# Mutating a nanobody against a halobacterial Mut7-C RNase domain

The target is a Mut7-C RNase domain-containing protein from Halobacteria.

Target sequence: MCGSLVTYLRMCGYDAAYALDRGIEADDRLLAVARGEGRTLLTRDRQLAARARASSAGSEREDEPGAGADGLLLESRAITGQLRELRAAGYDLTLADRPARCGRCNGPVETVSEGEETPEYAPSADIEAVWRCVECNQHFWRGSHWDSVERTLANL

Starting nanobody, numbered sequentially along the chain: QVQLQESGGGLVMTGGSLRLSCAVSGRTSSIYAYAWFRQAPGKEREFVSGMSLSLELTYSADSVKDRFTISRDKTKNTVYLQMNSLKPEDTAVYYCAASTLSGWYNPYTPKVFAYWGQGTQVTVSS

A model of the two together, with the target as the first chain:
């Protein structure tokens, strides 16, 4: 169960894919996608993590782009424990100054220009910086949610 | 569609406790946050306490943070507000709300919540 973890990673600027968003549940398919896209597989499943690491170490096909994946075993069920494990593994968990990835769907994020309308829930782009996801159209801005996540990451 | 139904309101003496329940039904896969708001007569609806499912965080207004606790039972699809040490100032209609937003935004404003219950009255007497 890594749904919350991907949201945090996306807010830190990582391209973080979530298997269930893609309808991927079978281990062999998950490994194939991770290998093809050059991703590190984050999992609590020891065998799956080992298989992902073995795929990276045993790759003989340097001529195949995206060949080989890595795996990281997460031992904690709690989000703060998982974040501590990632930081210990060398991940930079600094909250990004501007969103590069949508926290909801991992889509690209673009700036909303001054004079553009924003949905009712969002502030005016004339007043403060607003961003939106090009795929799911959620709008983002620096509010108290950003401050709270920054504190969580600082206290790891 | 998501439906929210509050219950558990009523009359309670100053210093007493109540637990509000919010039964959640419908298509909840796109819900990333729940919150409780309240509205006293003649006042605007104000934030009480909320939880982000996507960030696994809870938030409470300063006026209630030592007294009220939001929680959720995933198996019953029910959100709770435990209210302790109640004061007359807590008298209001309490609303459960749900949001489809994840990530960067301000969770304290009613505008970010797409779904609302009909409310339950809490009255705290002296």
């Amino acid at each position: 169960m890594c749904g919350s973890l991907v949201t945090y990673l996306r807010m830190c600027g990582y391209d973080a894919a979530y298997a269930l968003d893609r309808g991927i549940e079978a281990d062999d398919r998950l490994l194939a996608v991770a290998r093809g896209e050059g991703r590190t597989l984050l999992t609590r499943d020891r065998q799956l993590a080992a298989r992902a690491r073995a795929s990276s170490a045993g790759s003989e096909r340097e001529d195949e782009p995206g060949a080989g994946a890595d795996g990281l075993l997460l031992e904690s069920r709690a989000i703060t424990g998982q974040l501590r494990e990632l930081r210990a593994a060398g991940y930079d968990l600094t909250l990004a100054d501007r969103p590069a990835r949508c926290g909801r769907c991992n889509g690209p994020v673009e700036t909303v220009s001054e004079g553009e309308e924003t949905p009712e829930y969002a502030p005016s782009a004339d007043i403060e910086a607003v961003w939106r996801c090009v795929e799911c159209n959620q709008h983002f801005w620096r509010g108290s949610h950003w401050d709270s996540v920054e504190r969580t990451l600082a206290n790891l | 569609q998501v439906q929210l139904q509050e219950s558990g309101g009523g009359l309670v003496m100053t210093g007493g406790s109540l637990r509000l329940s919010c039964a959640v039904s419908g298509r909840t896969s796109s819900i990333y946050a729940y919150a409780w708001f309240r509205q006293a007569p003649g006042k605007e609806r104000e934030f009480v306490s909320g939880m982000s499912l996507s960030l696994e965080l809870t938030y409470s207004a300063d006026s209630v943070k030592d007294r009220f606790t939001i929680s959720r039972d995933k198996t019953k699809n029910t959100v709770y507000l435990q209210m302790n040490s109640l004061k007359p100032e807590d008298t209001a209609v309490y609303y459960c709300a749900a949001s489809t937003l994840s990530g960067w935004y301000n969770p304290y404003t009613p505008k970010v919540f797409a779904y609302w219950g009909q409310g339950t009255q809490v009255t705290v007497s002296s």

All the structures and outcomes here are computed predictions, and none has been measured in an experiment.

## Design 1: G103F

Binder G103 sits in CDR3, where its backbone hydrogen-bonds to target H145. With G103F, predicted affinity is higher than for the starting nanobody, so this variant becomes the template for further mutations.

The new phenylalanine only grazes target Q138 and H145. Most of the change is in CDR2, where binder S52 and L57 now meet H145 and binder Y59 moves over to target S144. Replacing glycine restricts the backbone, so the benefit may come from how the loops settle.

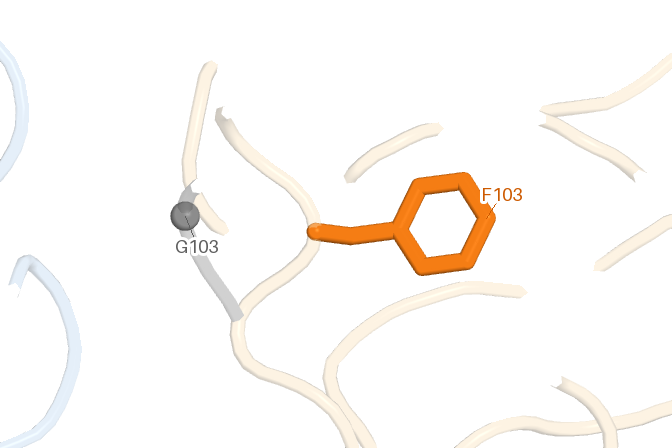
G103F, with the old binder laid onto the new pose and no target residue near enough to draw; close-ups show the old side chain in gray, the new one in orange and target residues in blue. Each close-up shows one of several predicted models, with close polar atoms joined by dashes; a bond that most other predictions lack is treated as absent in the text.

## Design 2: P107D

In the template, CDR3 residue P107 rests against target W141 and G143. In the presence of P107D, predicted binding appears unaffected, and the template stays as it is.

The aspartate keeps the G143 contact and hydrogen-bonds to both the side chain and backbone of target S144. A carboxylate suits this spot at the start of a helix, but the gain may be offset by losing proline's rigidity and its contact with W141.

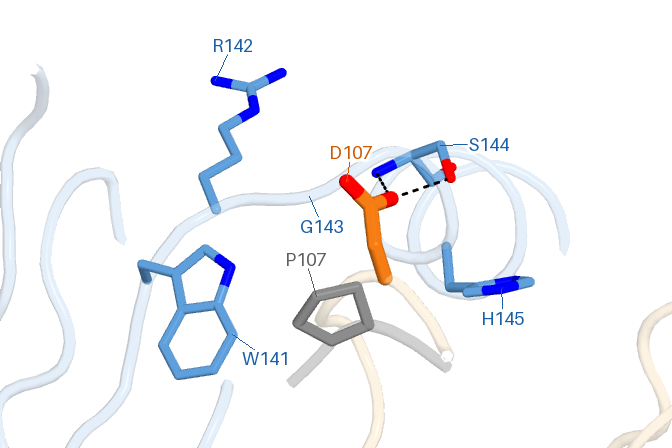
P107D beside target W141, G143, S144 and H145.

## Design 3: S52E+V112I

Binder S52, in CDR2, touches target H145, while V112, in CDR3, touches target W141. I'd call S52E+V112I a loser for predicted binding, and neither mutation is kept.

The glutamate still lies against H145, and the isoleucine reaches target Y121 as well as W141. However, binder Y105 shifts its backbone hydrogen bonding from W141 to target R142 and G143. That slip could be the cost, though I can't assign it to either mutation.

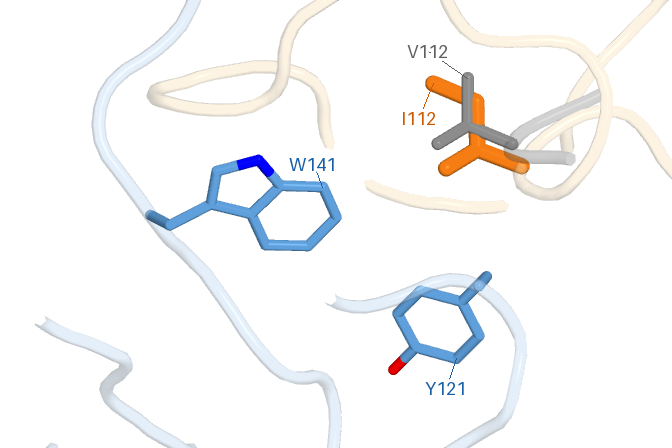
The V112I mutation with target Y121 and W141.

## Design 4: L57F

CDR2 residue L57 also leans on target H145. Here's the deal with L57F: it is predicted to bind worse than the template.

The ring lands farther along the target helix, on S148 and V149. Binder S52 and L55 both lose H145, and L55 loses V149 too. The larger side chain probably displaces its neighbors from a surface they already cover well.

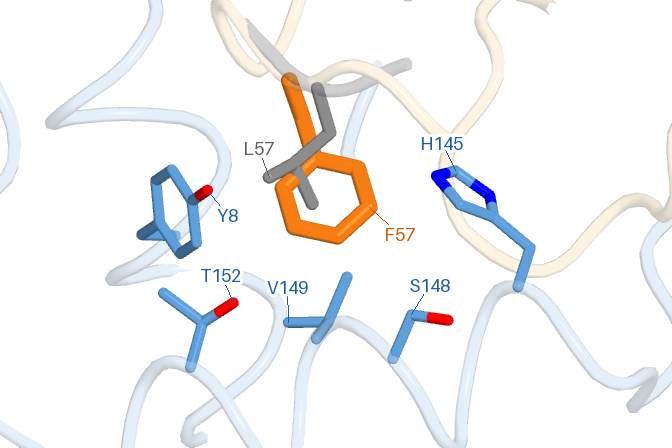
L57F near target Y8, H145, S148, V149 and T152.

## Design 5: Y105R

Binder Y105, in CDR3, nestles among target P99, F140, W141 and W146, and pairs its backbone with that of W141. Once Y105R is introduced, the nanobody is expected to bind far more loosely.

The variant cannot be placed reliably on the target, so there are no new contacts to interpret. The likely problem is that a flexible, charged side chain replaces a ring in a largely aromatic, nonpolar pocket.

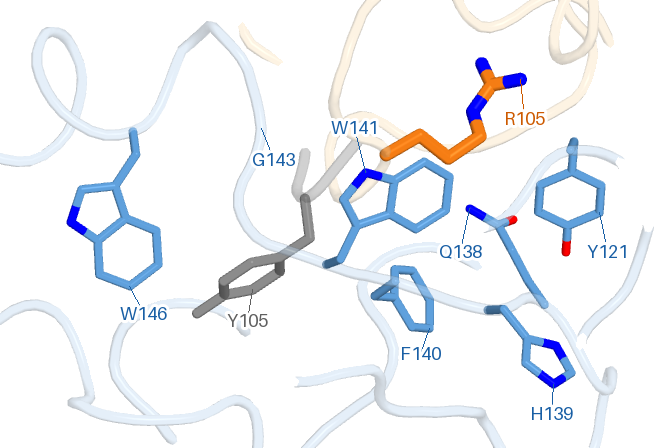
Y105R laid onto the template's pose, near target Y121, Q138, F140, W141 and W146.

## Design 6: L55I

CDR2 residue L55 bridges two target helices, touching T7 and Y8 on one and H145 and V149 on the other, with a backbone hydrogen bond to Y8. For L55I, predicted affinity is similar to the template's, and leucine stays.

Isoleucine gives up T7 and V149 but holds on to H145, Y8 and the hydrogen bond. Those retained contacts seem sufficient for a hydrophobic side chain of this size.

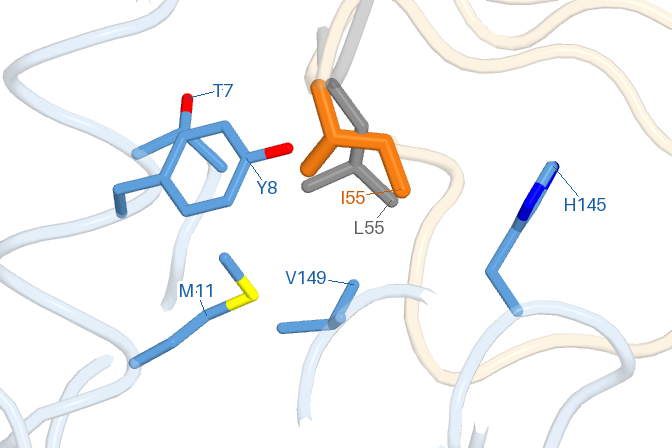
L55I among target T7, Y8, M11, H145 and V149.

## Design 7: T100W

Binder T100, early in CDR3, hydrogen-bonds through its backbone to target R104. With T100W present, modelled binding appears greatly diminished.

No dependable bound arrangement emerges. A backbone bond needs no particular side chain, so I suspect the bulky, rigid indole disturbs the shape of CDR3, although there are no contacts to confirm it.

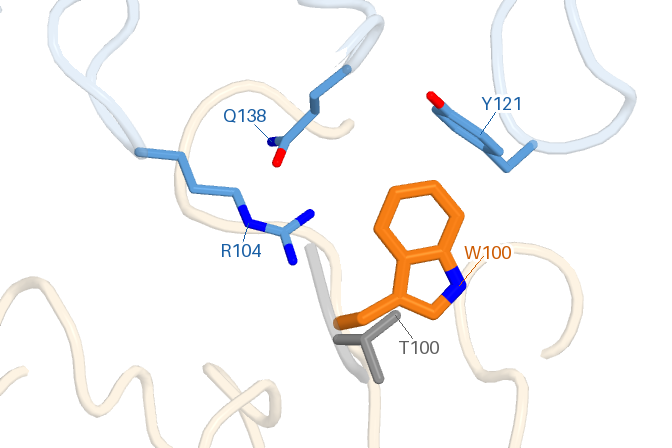
T100W with target R104, Y121 and Q138.

## Design 8: N106G

CDR3 residue N106 hydrogen-bonds to target Q138 and to the backbone of target H139. I'd call N106G a heavy loser for predicted binding.

The nanobody's position on the target becomes uncertain. Glycine removes the side-chain amide and adds flexibility immediately after binder Y105, and either change could unsettle this closely fitted stretch.

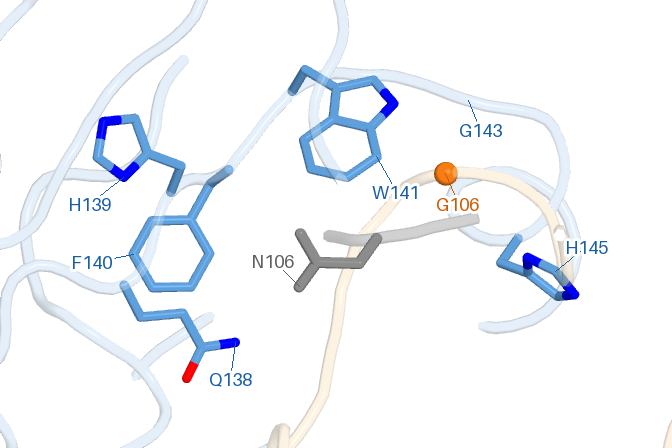
N106G near target Q138, H139, F140, W141 and H145.

## Design 9: Y108W

Binder Y108, in CDR3, lies against target S144 and H145, hydrogen-bonding to the former through its backbone and also to the latter. The story with Y108W is that it is predicted to bind much worse.

Tryptophan barely brushes those residues, and the hydrogen bonds disappear. Binder L57 and Y59 also lose their contacts with H145 and S144, respectively. The larger ring system apparently fits poorly where CDR2 and CDR3 converge on this helix.

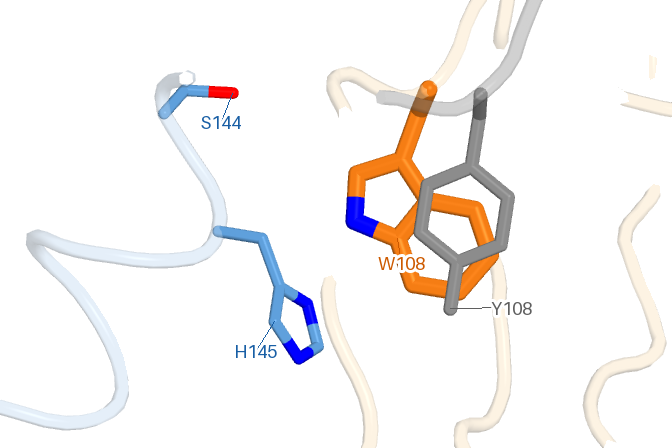
Y108W beside target S144 and H145.

## Design 10: T100K

This mutation returns to binder T100 and its backbone bond to target R104. With T100K in place, the nanobody is expected to bind as before, and the template keeps threonine.

Lysine makes only marginal contact with R104, and the rest of the interface is unchanged. The hydrogen bond therefore looks dispensable. A flexible lysine can probably turn toward solvent in a way that tryptophan cannot.

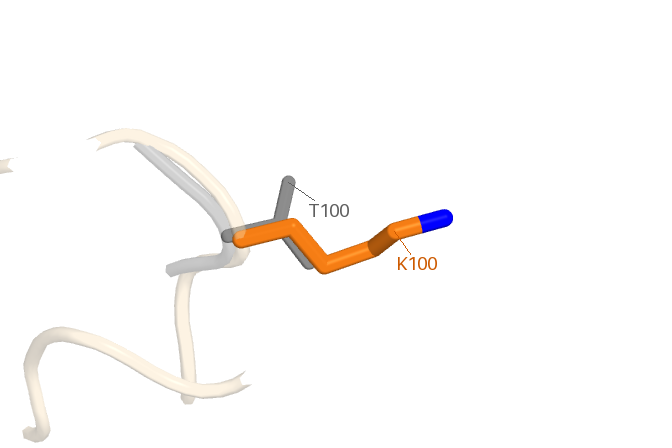
T100K, with no target residue close enough to be drawn.

## Design 11: S102F+P107D

In CDR3, S102 touches target R104 and hydrogen-bonds to target Q138 through both side chain and backbone, while P107 rests on target W141 and G143. Predicted affinity for S102F+P107D is higher than the template's, and both mutations are carried forward.

F102 keeps the backbone bond to Q138 and spreads its ring across target T7, G103 and R104. D107 hydrogen-bonds to W141 and S144, and binder L57 moves onto target V149 and T152. Since P107D alone was neutral, the added surface buried by phenylalanine is the likelier source of the gain, though the two may cooperate.

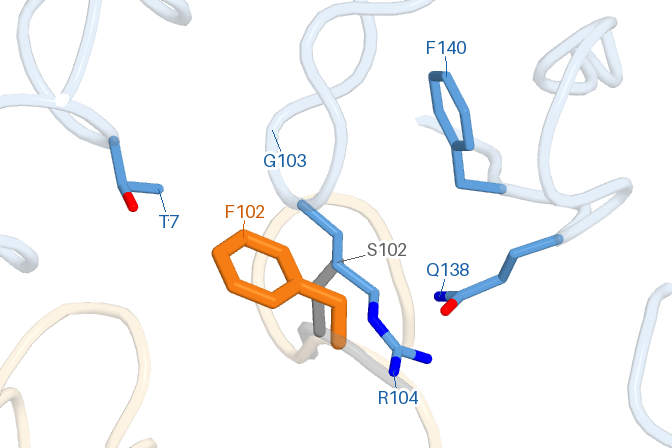
The S102F mutation with target T7, G103, R104, Q138 and F140.

## Design 12: S52H

In the new template, binder S52 only skims target H145. In the presence of S52H, predicted binding appears diminished.

Histidine makes fuller contact with H145, but binder W104 loses target T7. Binder Y105 loses target F140 and trades its backbone pairing with W141 for one with G143. This resembles the slip in design 3 and suggests that extra bulk at position 52 can push CDR3 out of register.

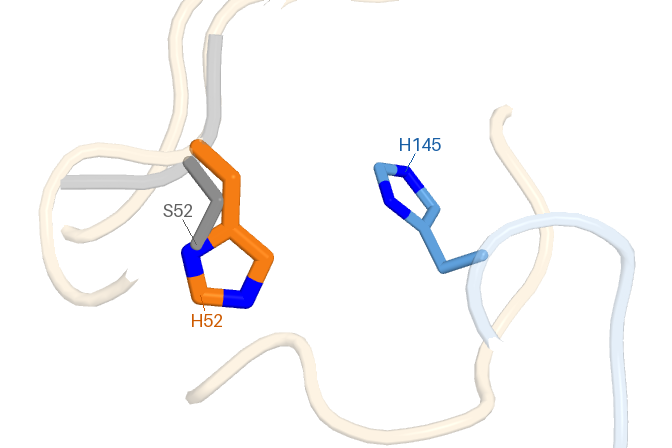
S52H next to target H145.

## Design 13: Y59T

Binder Y59, at the end of CDR2, rests against target S148. I'd call Y59T a winner for predicted binding, and it joins the template.

Threonine has only a glancing contact with target H145 and S148, and nothing else changes at the interface. The contacts don't explain the improvement, though the tyrosine may simply have been more bulk than this edge needs.

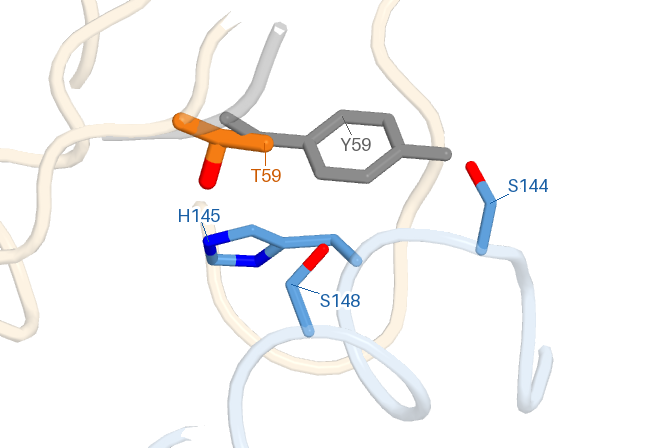
Y59T near target S144, H145 and S148.

## Design 14: F102K

Binder F102 covers target T7, G103 and R104, with its backbone bonded to target Q138. Here's how F102K goes: it is predicted to bind far worse than the template.

Lysine scarcely engages any of these residues. Backbone hydrogen bonds from binder S54 to target T7 and from binder N106 to target W141 are lost as well. Removing the flat ring and putting a positive charge beside R104 probably both hurt, which supports the reading of design 11.

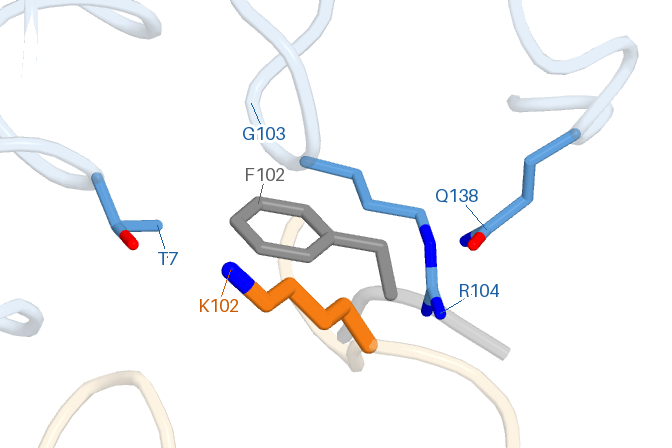
F102K with target T7, G103, R104 and Q138.

## Design 15: W104M

Binder W104, in CDR3, fills a pocket lined by target T7, R10, M11, P99, C102, G103 and F140, and its backbone hydrogen-bonds to target H145. Once W104M is made, the nanobody is expected to bind more loosely.

Methionine retains only M11, G103 and F140. CDR2 picks up contacts, including a hydrogen bond from binder T59 to target S148, but these do not compensate. Methionine is suitably hydrophobic, yet it seems too slim to fill the space the indole occupied.

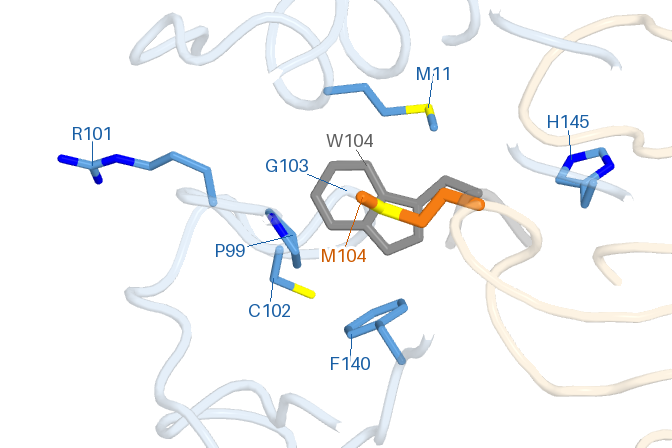
W104M among target M11, P99, C102, G103, F140 and H145.

## Design 16: T100R+W104M

In the template, binder T100 lies just within reach of target R104, and binder W104 occupies the pocket around target M11 and F140. For T100R+W104M, predicted affinity is far lower than the template's.

Arginine finds no consistent partner, and methionine again fills the pocket only partly. Binder Y105 loses target A96 and R98, and binder N106 loses its backbone pairing with target W141. The drop exceeds that for W104M alone, so arginine probably adds a cost in this setting. Charge alone is an unconvincing explanation, because lysine was tolerated at position 100 in an earlier template.

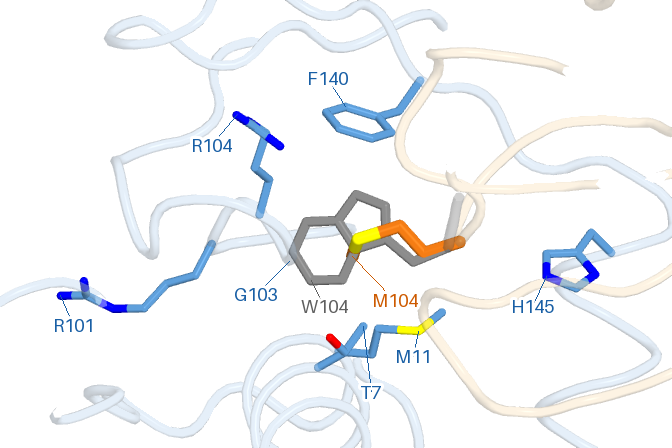
The W104M mutation of this pair, with target T7, M11, G103, R104, F140 and H145.

## Design 17: S52L

Binder S52 still makes only slight contact with target H145. With S52L present, modelled binding appears sharply diminished.

Leucine presses against H145, while binder W104 loses its backbone bond to that histidine and binder S54 switches its own from target T7 to S4. A bulky, nonpolar side chain may be hard to accommodate here, although the contacts hardly account for so large a drop.

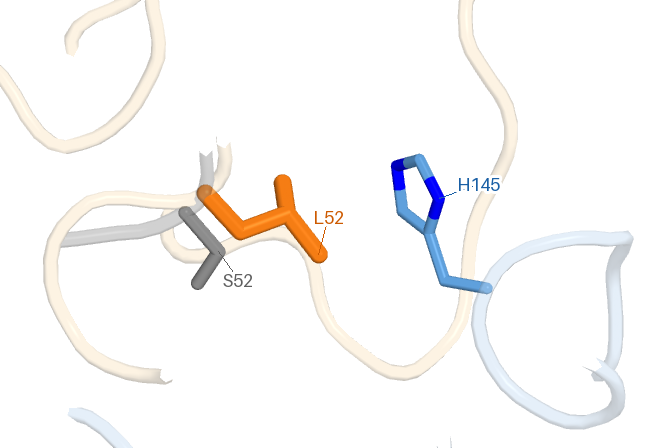
S52L next to target H145.

## Design 18: S52D

This mutation again replaces binder S52, at the fringe of target H145. I'd call S52D neutral for predicted binding, so the template keeps serine.

Aspartate both touches H145 and hydrogen-bonds to it. Binder W104 and S54 undergo the same changes as with leucine, so those alone cannot explain design 17. Position 52 seems to prefer a short, polar side chain, which also fits the results with histidine and, less directly, glutamate.

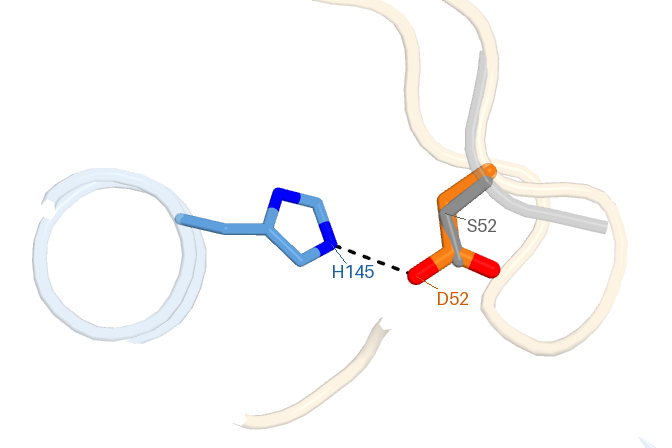
S52D next to target H145.

## What this target wants from a binder

The best design overall is design 13, which carries Y59T+S102F+G103F+P107D. It is predicted to bind far better than the starting nanobody, with a confidently modelled interface.

Final sequence: QVQLQESGGGLVMTGGSLRLSCAVSGRTSSIYAYAWFRQAPGKEREFVSGMSLSLELTTSADSVKDRFTISRDKTKNTVYLQMNSLKPEDTAVYYCAASTLFFWYNDYTPKVFAYWGQGTQVTVSS

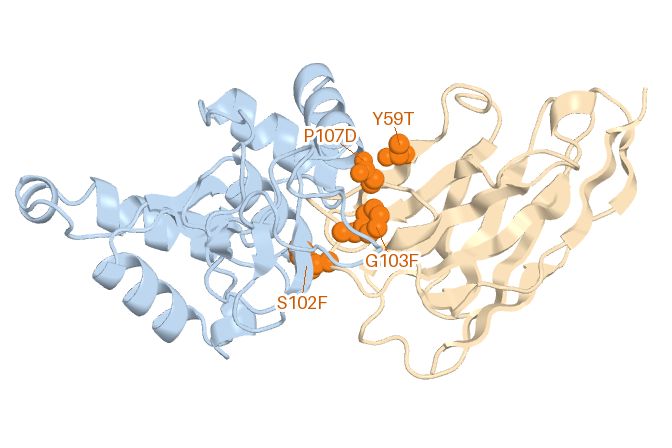
The whole final complex, with the target in pale blue, the binder in pale orange and the side chains that differ from the start as orange spheres.

The predictions favor an aromatic run in CDR3. Binder W104 fills the pocket around target M11, P99 and F140, Y105 lies against target W141 and W146, and F102 covers target T7, G103 and R104. Phenylalanine is also preferred to glycine at binder position 103, perhaps for its effect on the loop. Just beyond these, the predictions favor keeping N106, whose backbone pairs with target W141 and H145, and Y108 against H145. Position 107 accepts proline or an aspartate that bonds to target S144.

In CDR2, the predictions favor medium-sized aliphatic side chains against the target helices, with leucine or isoleucine at position 55 and leucine at 57. Small polar residues suit the margins, with serine or aspartate at 52 and threonine at 59.

The changes to avoid, on these predictions, are positive charges in place of the binder's rings at 102 and 105, a slimmer residue at 104, glycine at 106, tryptophan at 100 or 108, and extra bulk at 52 or 57. Enlarging a side chain at the rim often adds a local contact while weakening predicted binding, probably because it disturbs the loops that carry the interface.